The target is an LprI family lysozyme inhibitor protein from Thiofilum.

Target sequence: MRILWGGLLWLTLSSYAGAANLNCTEIEKFSDDDSAIDLCLKQANDTLNRNYEQLQKRYKTSREKSTALLNMQIAWLALREAQCDLAGYNAQTKNSLMRTAQRCVVKMTLKRAHELREMP

Starting nanobody, numbered sequentially rather than by an antibody scheme: DVQLVESGGGSVQAGGSLRLSCAASGRTLFLVARAWFRQAPGKEREFVVAIRTLNGRTSYADSVKGRFTISVDNAKDTVYLQMNSLKPEDTAVYYCAAGVISTSRASTYDYWGLGTQVTVSS

A model of the two together, with the target as the first chain:
Amino acid sequence: MRILWGGLLWLTLSSYAGAANLNCTEIEKFSDDDSAIDLCLKQANDTLNRNYEQLQKRYKTSREKSTALLNMQIAWLALREAQCDLAGYNAQTKNSLMRTAQRCVVKMTLKRAHELREMP
Amino acid sequence: DVQLVESGGGSVQAGGSLRLSCAASGRTLFLVARAWFRQAPGKEREFVVAIRTLNGRTSYADSVKGRFTISVDNAKDTVYLQMNSLKPEDTAVYYCAAGVISTSRASTYDYWGLGTQVTVSS
């Protein structure tokens, strides 16, 4: 009874701990893992949205800055779509096309979130 | 918060048409992918269609291609699904979804509506 309980509890905790340690800046290490890609898409988007909202608050007293911020981000979203489509078309296999495009989105979104955080 | 609200579901005979709507509200700027999924009783939720809100590019499941048409009205932040030539096999709860990239995987969509019932009788 003691051995089986200790083993089962340890295995359960190890499984949950592994999932909590995902580093999305290293998405290329998880190239065949759709669950990791989807988690990183969410994490990258949440970080980008949070940093964008900070800029919205900073610029809210200037219509010109608020309009420029919005236009800049819309243009960047269109760039991300086109650039990551090209990355997917350059993938070695048809099955890796979508995952390559999705990893491209993760990487571009994380880089953009850092850029927004550094804006005056 | 983001909210998605479906409407337009109902009952129709085979061969008929329905138009579903999905109105989005809240912080939707980065939610540039919208999709419809459906779930019949006892079955897994399945992909129907997705649209990219920025350029209108679409992707359809093979089972609905040519019969269903998705569109977006960005001014109203609303997505539509025109469903023509409906079959009994199309009977399901239809869910609107929003996310950051257009895929056929439900797990890539962060926000979901509560669903609207579509019933197609023979």

Every structure and outcome here is a computer prediction, and nothing has been measured.

## Round 1: R27Y

Can tyrosine replace the nanobody's R27, a CDR1 residue that lies against the target's E53 and forms a salt bridge with it?

Result: Predicted binding is weaker. Y27 settles against the target's N49 and Y52, which apparently does not make up for the lost charge pair.

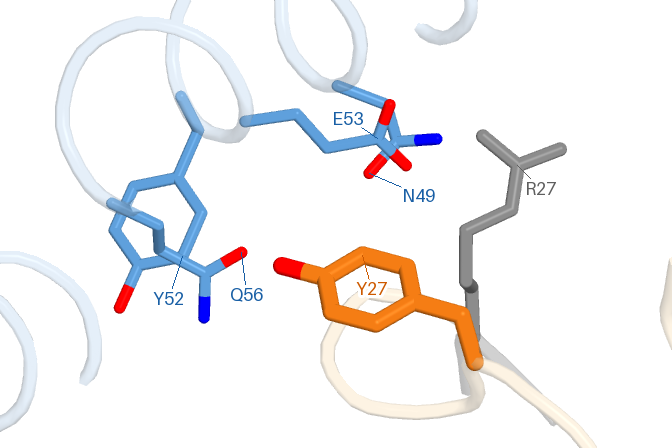
R27Y near the target's N49, Y52 and E53, with the old side chain gray, the new one orange and target residues blue. Dashes in these pictures mark polar contacts in a single prediction; the text counts only contacts that most of the models share.

## Round 2: R27K/F30N

What if R27, the partner of E53, becomes lysine while F30, which rests on the target's L48, N49, Y52, Q73 and L77, becomes asparagine?

Result: The pair outperforms the start in silico and becomes the parent sequence. K27 keeps the salt bridge, and N30 hydrogen-bonds to N49 and Q73. A small amide may suit these polar neighbors, though neither mutation can be credited alone.

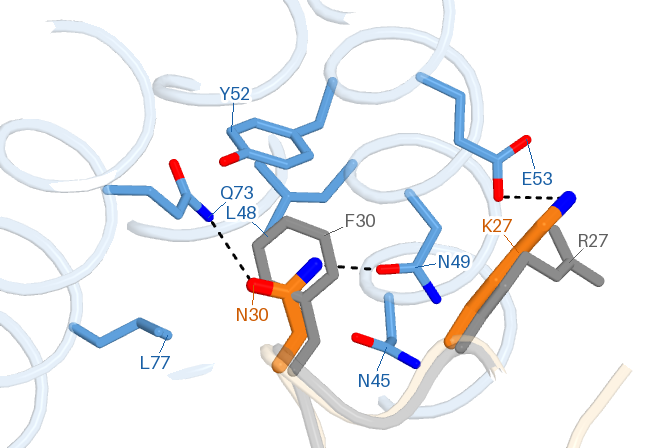
R27K/F30N with target residues including N49, E53 and Q73.

## Round 3: S107R

In CDR3, S107 hydrogen-bonds to the target's D38. What does arginine do here?

Result: Predicted binding is about the same, so serine stays. R107 forms a salt bridge with D38 and a hydrogen bond to the target's S35, but the binder's R105 loses its hydrogen bond to Q102. These changes may cancel out.

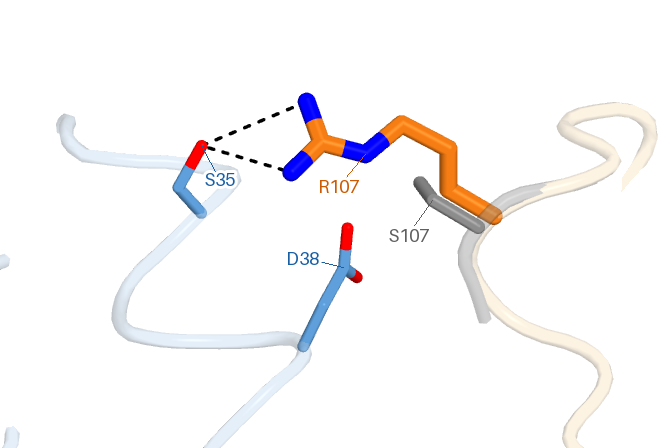
S107R beside the target's S35 and D38.

## Round 4: N30R

Can arginine take over from the binder's N30, which hydrogen-bonds to N49 and Q73?

Result: The variant underperforms badly in silico. No reliable binding pose emerges, so there are no contacts to interpret. A long, charged side chain may simply fit this spot poorly.

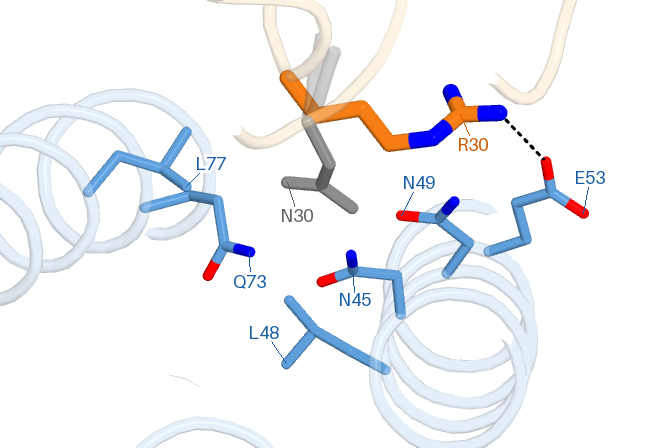
N30R with target residues including N49, Q73 and L77.

## Round 5: V32T/R57K

V32 in CDR1 rests on the target's L77, while R57 in CDR2 only grazes D85 and Y89 in the parent sequence. How do threonine and lysine compare?

Result: The modelled interaction hardly changes, and neither mutation is kept. T32 still meets L77, and K57 brushes Y89. Threonine preserves valine's shape and lysine preserves arginine's charge, which probably limits the effect.

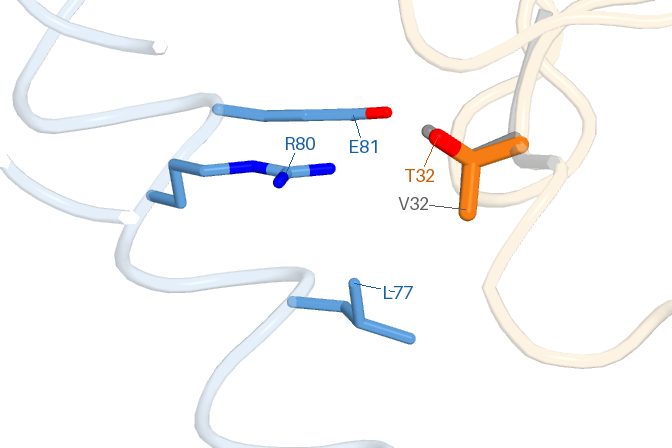
V32T near the target's L77, R80 and E81.

## Round 6: R105K

R105 in CDR3 touches the target's D34, pairs with D38 and hydrogen-bonds to Q102. Can lysine do this job?

Result: The variant ties with the parent sequence in silico, and arginine remains. K105 gives up the D38 and Q102 contacts but forms a salt bridge with D34. A positive charge that reaches either aspartate seems to suffice.

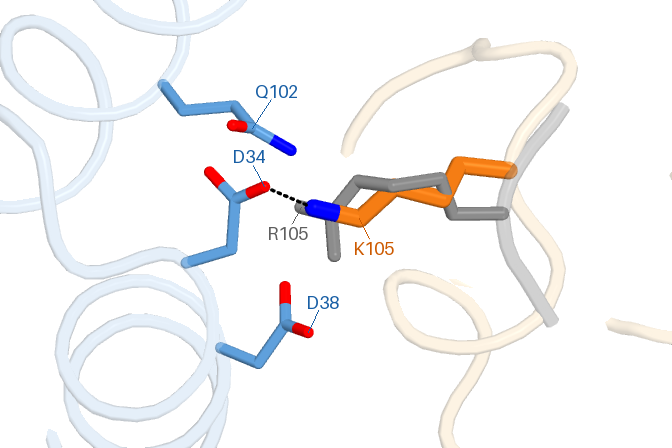
R105K among the target's D34, D38 and Q102.

## Round 7: S107N

What happens when the binder's S107, hydrogen-bonded to D38, becomes asparagine?

Result: Predicted binding holds steady, and the mutation is set aside. N107 makes only glancing contact with D38, and R105 again loses its bond to Q102. With serine, arginine and asparagine faring alike, position 107 looks tolerant.

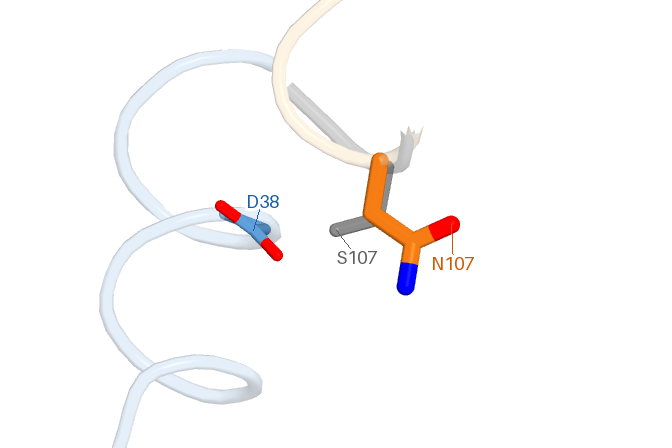
S107N next to the target's D38.

## Round 8: R52Y

R52 in CDR2 lies along the target's E81 and forms a salt bridge with D85. How does tyrosine fare between these acids?

Result: The modelled interaction gets much weaker. Y52 of the binder still touches E81, but the salt bridge is gone, and the binder's D110 loses contact with the target's K42. The missing positive charge is the likely cause.

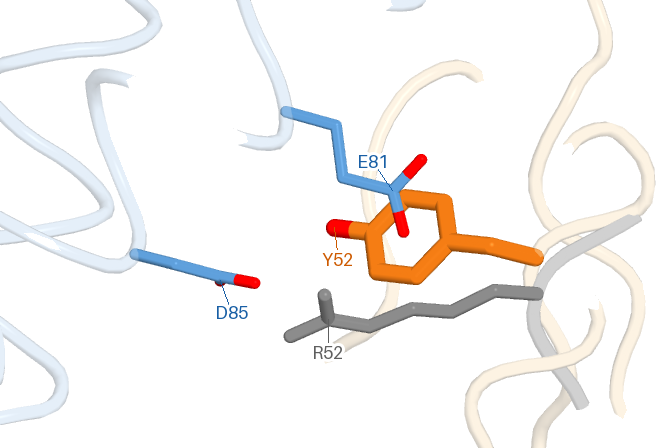
R52Y beside the target's E81 and D85.

## Round 9: L29F

L29 in CDR1 nestles against the target's Y52, L70 and Q73. How does phenylalanine fit there?

Result: It underperforms in silico. F29 keeps Y52 and Q73 but misses L70. Elsewhere, N30 loses its bond to Q73, V32 leaves L77 and V100 leaves the target's L41, suggesting that the rigid ring disturbs how the loops sit.

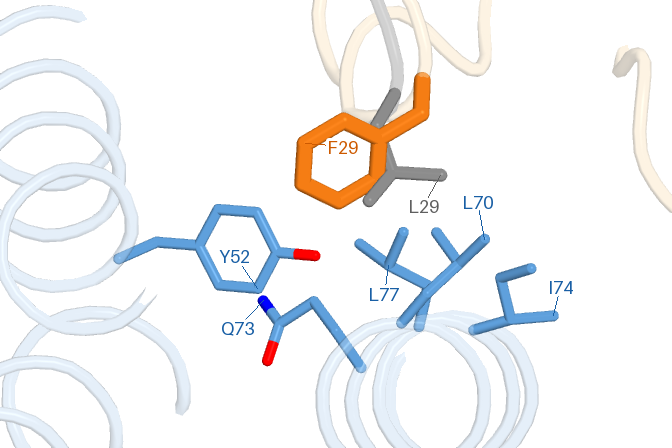
L29F with target residues including Y52, L70 and Q73.

## Round 10: L31Y/T103V

L31 in CDR1 just skims the target's N45, and T103 in CDR3 rests on its M98. What do tyrosine and valine do in their places?

Result: Predicted binding weakens. Y31 gains a hydrogen bond to N49 and V103 stays on M98, while D110 slips off K42. These contacts do not clearly explain the drop, and either mutation could be responsible.

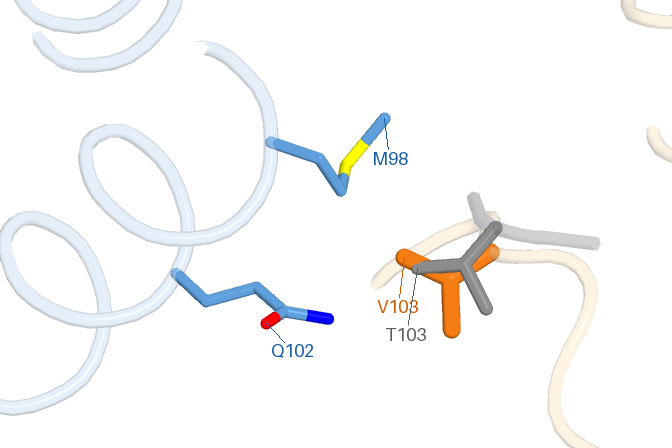
T103V near the target's M98 and Q102.

## Round 11: V100Y

V100 in CDR3 sits against the target's L41 and N45. What comes of putting tyrosine here?

Result: The modelled interaction gets stronger, and V100Y joins the parent sequence. Y100 no longer touches L41, but it lies on N45 and hydrogen-bonds to N49. Its ring and hydroxyl probably let it both cover this surface and reach a polar partner beyond valine's range.

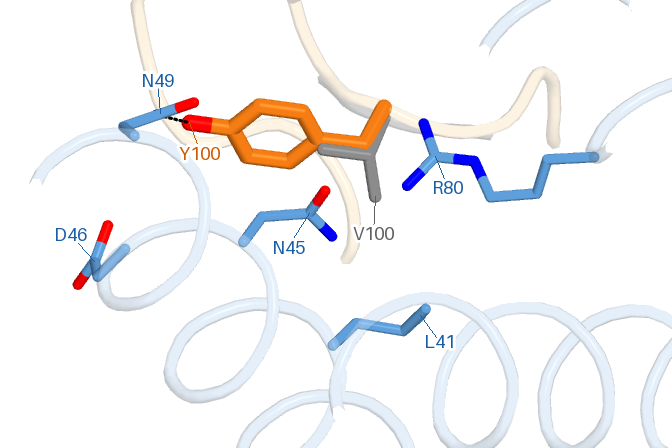
V100Y with target residues including L41, N45 and N49.

## Round 12: R105H

Can histidine stand in for the binder's R105, which now touches D34 and forms a salt bridge with D38?

Result: Predicted binding is weaker. The pose shifts, leaving H105 away from both aspartates and in faint contact with M98. Histidine is shorter and mostly uncharged at neutral pH, which may explain why it falls behind where lysine keeps pace.

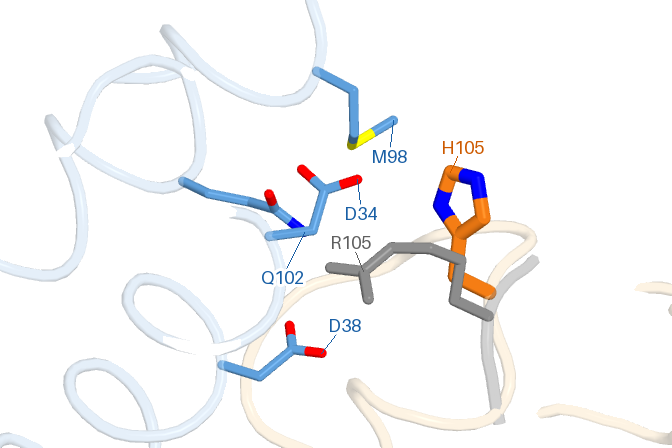
R105H with the target's D34, D38, M98 and Q102.

## Round 13: Y100D

The binder's Y100 covers N45 and hydrogen-bonds to N49. What if it becomes aspartate?

Result: The variant underperforms by a wide margin in silico. D100 touches N45 and makes a backbone hydrogen bond to the target's R80, but the N49 bond disappears, as does the K27 salt bridge with E53. Valine also lacks the N49 bond, so an added penalty may come from placing a negative charge near the target's D46.

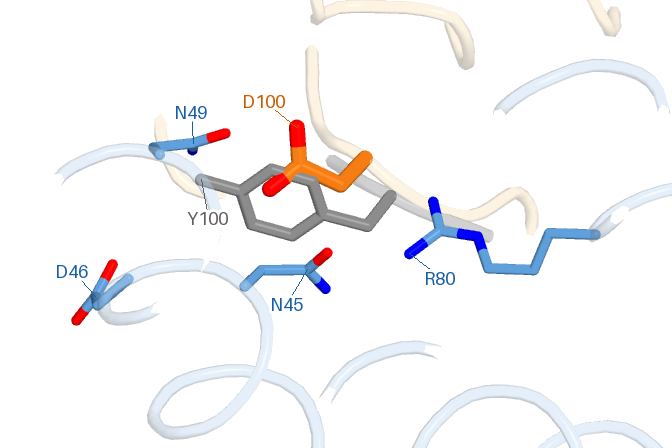
Y100D among the target's N45, D46, N49 and R80.

## Round 14: R52L

How does leucine compare with the binder's R52, which touches E81 and pairs with D85?

Result: Predicted binding is far weaker. L52 keeps the E81 contact but cannot pair with D85, and gains elsewhere, including a salt bridge from D110 to K42, do not compensate. As with tyrosine, the lost charge appears to be the problem.

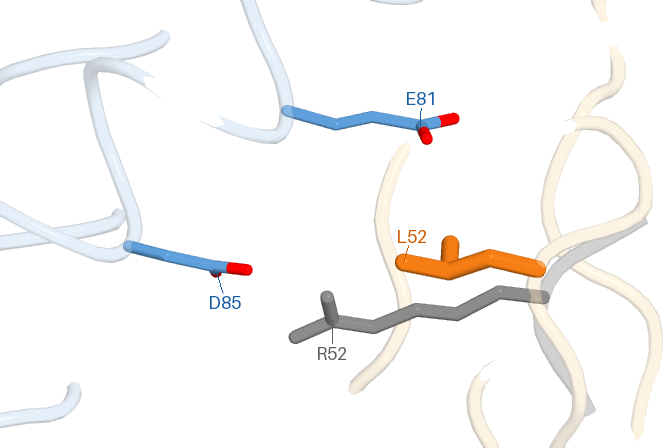
R52L beside the target's E81 and D85.

## Round 15: D110F

D110 in CDR3 leans on the target's K42 without forming a salt bridge in the parent sequence. What does phenylalanine do there?

Result: It outperforms the parent sequence in silico and is kept. F110 lies against both L41 and K42, and the binder's I101 picks up the target's A101. The ring likely suits the nonpolar surface formed by the leucine and the lysine's carbon chain.

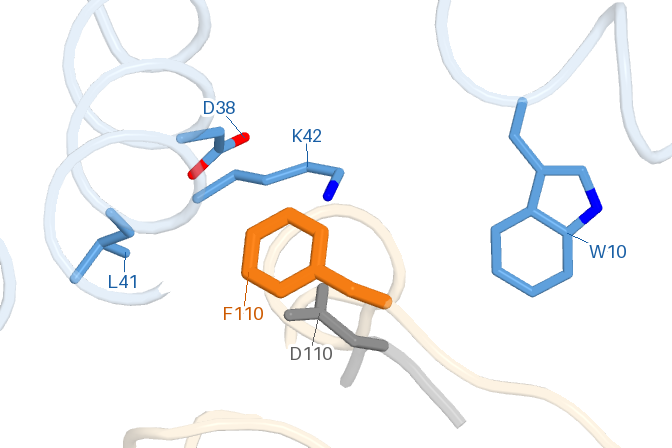
D110F with target residues including L41 and K42.

## What this target wants

The best design carries R27K/F30N/V100Y/D110F. Its modelled interface is confident, and its predicted binding is much stronger than the starting nanobody's.

Final sequence: DVQLVESGGGSVQAGGSLRLSCAASGKTLNLVARAWFRQAPGKEREFVVAIRTLNGRTSYADSVKGRFTISVDNAKDTVYLQMNSLKPEDTAVYYCAAGYISTSRASTYFYWGLGTQVTVSS

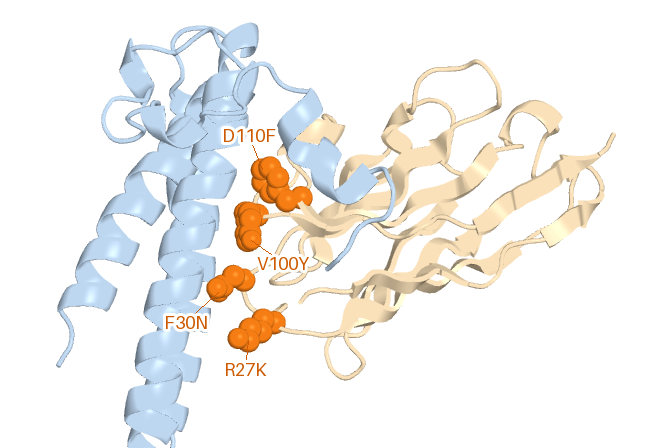
The final complex, with the target pale blue, the binder pale orange and the side chains that differ from the start as orange spheres.

The predictions favor positive charges facing the acidic residues on the target's helices. The clearest case is the binder's R52 opposite D85. Lysine or arginine also suits position 27, opposite E53, and position 105, opposite D34 and D38.

Around the target's N49, they favor neutral hydrogen-bonding side chains: tyrosine at binder position 100 and asparagine at 30, though the latter arrived together with K27. Nonpolar contacts complete the interface, with the binder's L29 on Y52 and L70, V32 and L54 on L77, I101 on L41 and V105, and F110 on L41 and K42. Position 107 accepts each polar side chain tried.

The models argue against uncharged replacements at 27, 52 and 105, and against phenylalanine at 29, arginine at 30 and aspartate at 100. The L31Y/T103V pair also lowers predicted binding despite its new hydrogen bond, so an added contact is best judged alongside what happens across the rest of the interface.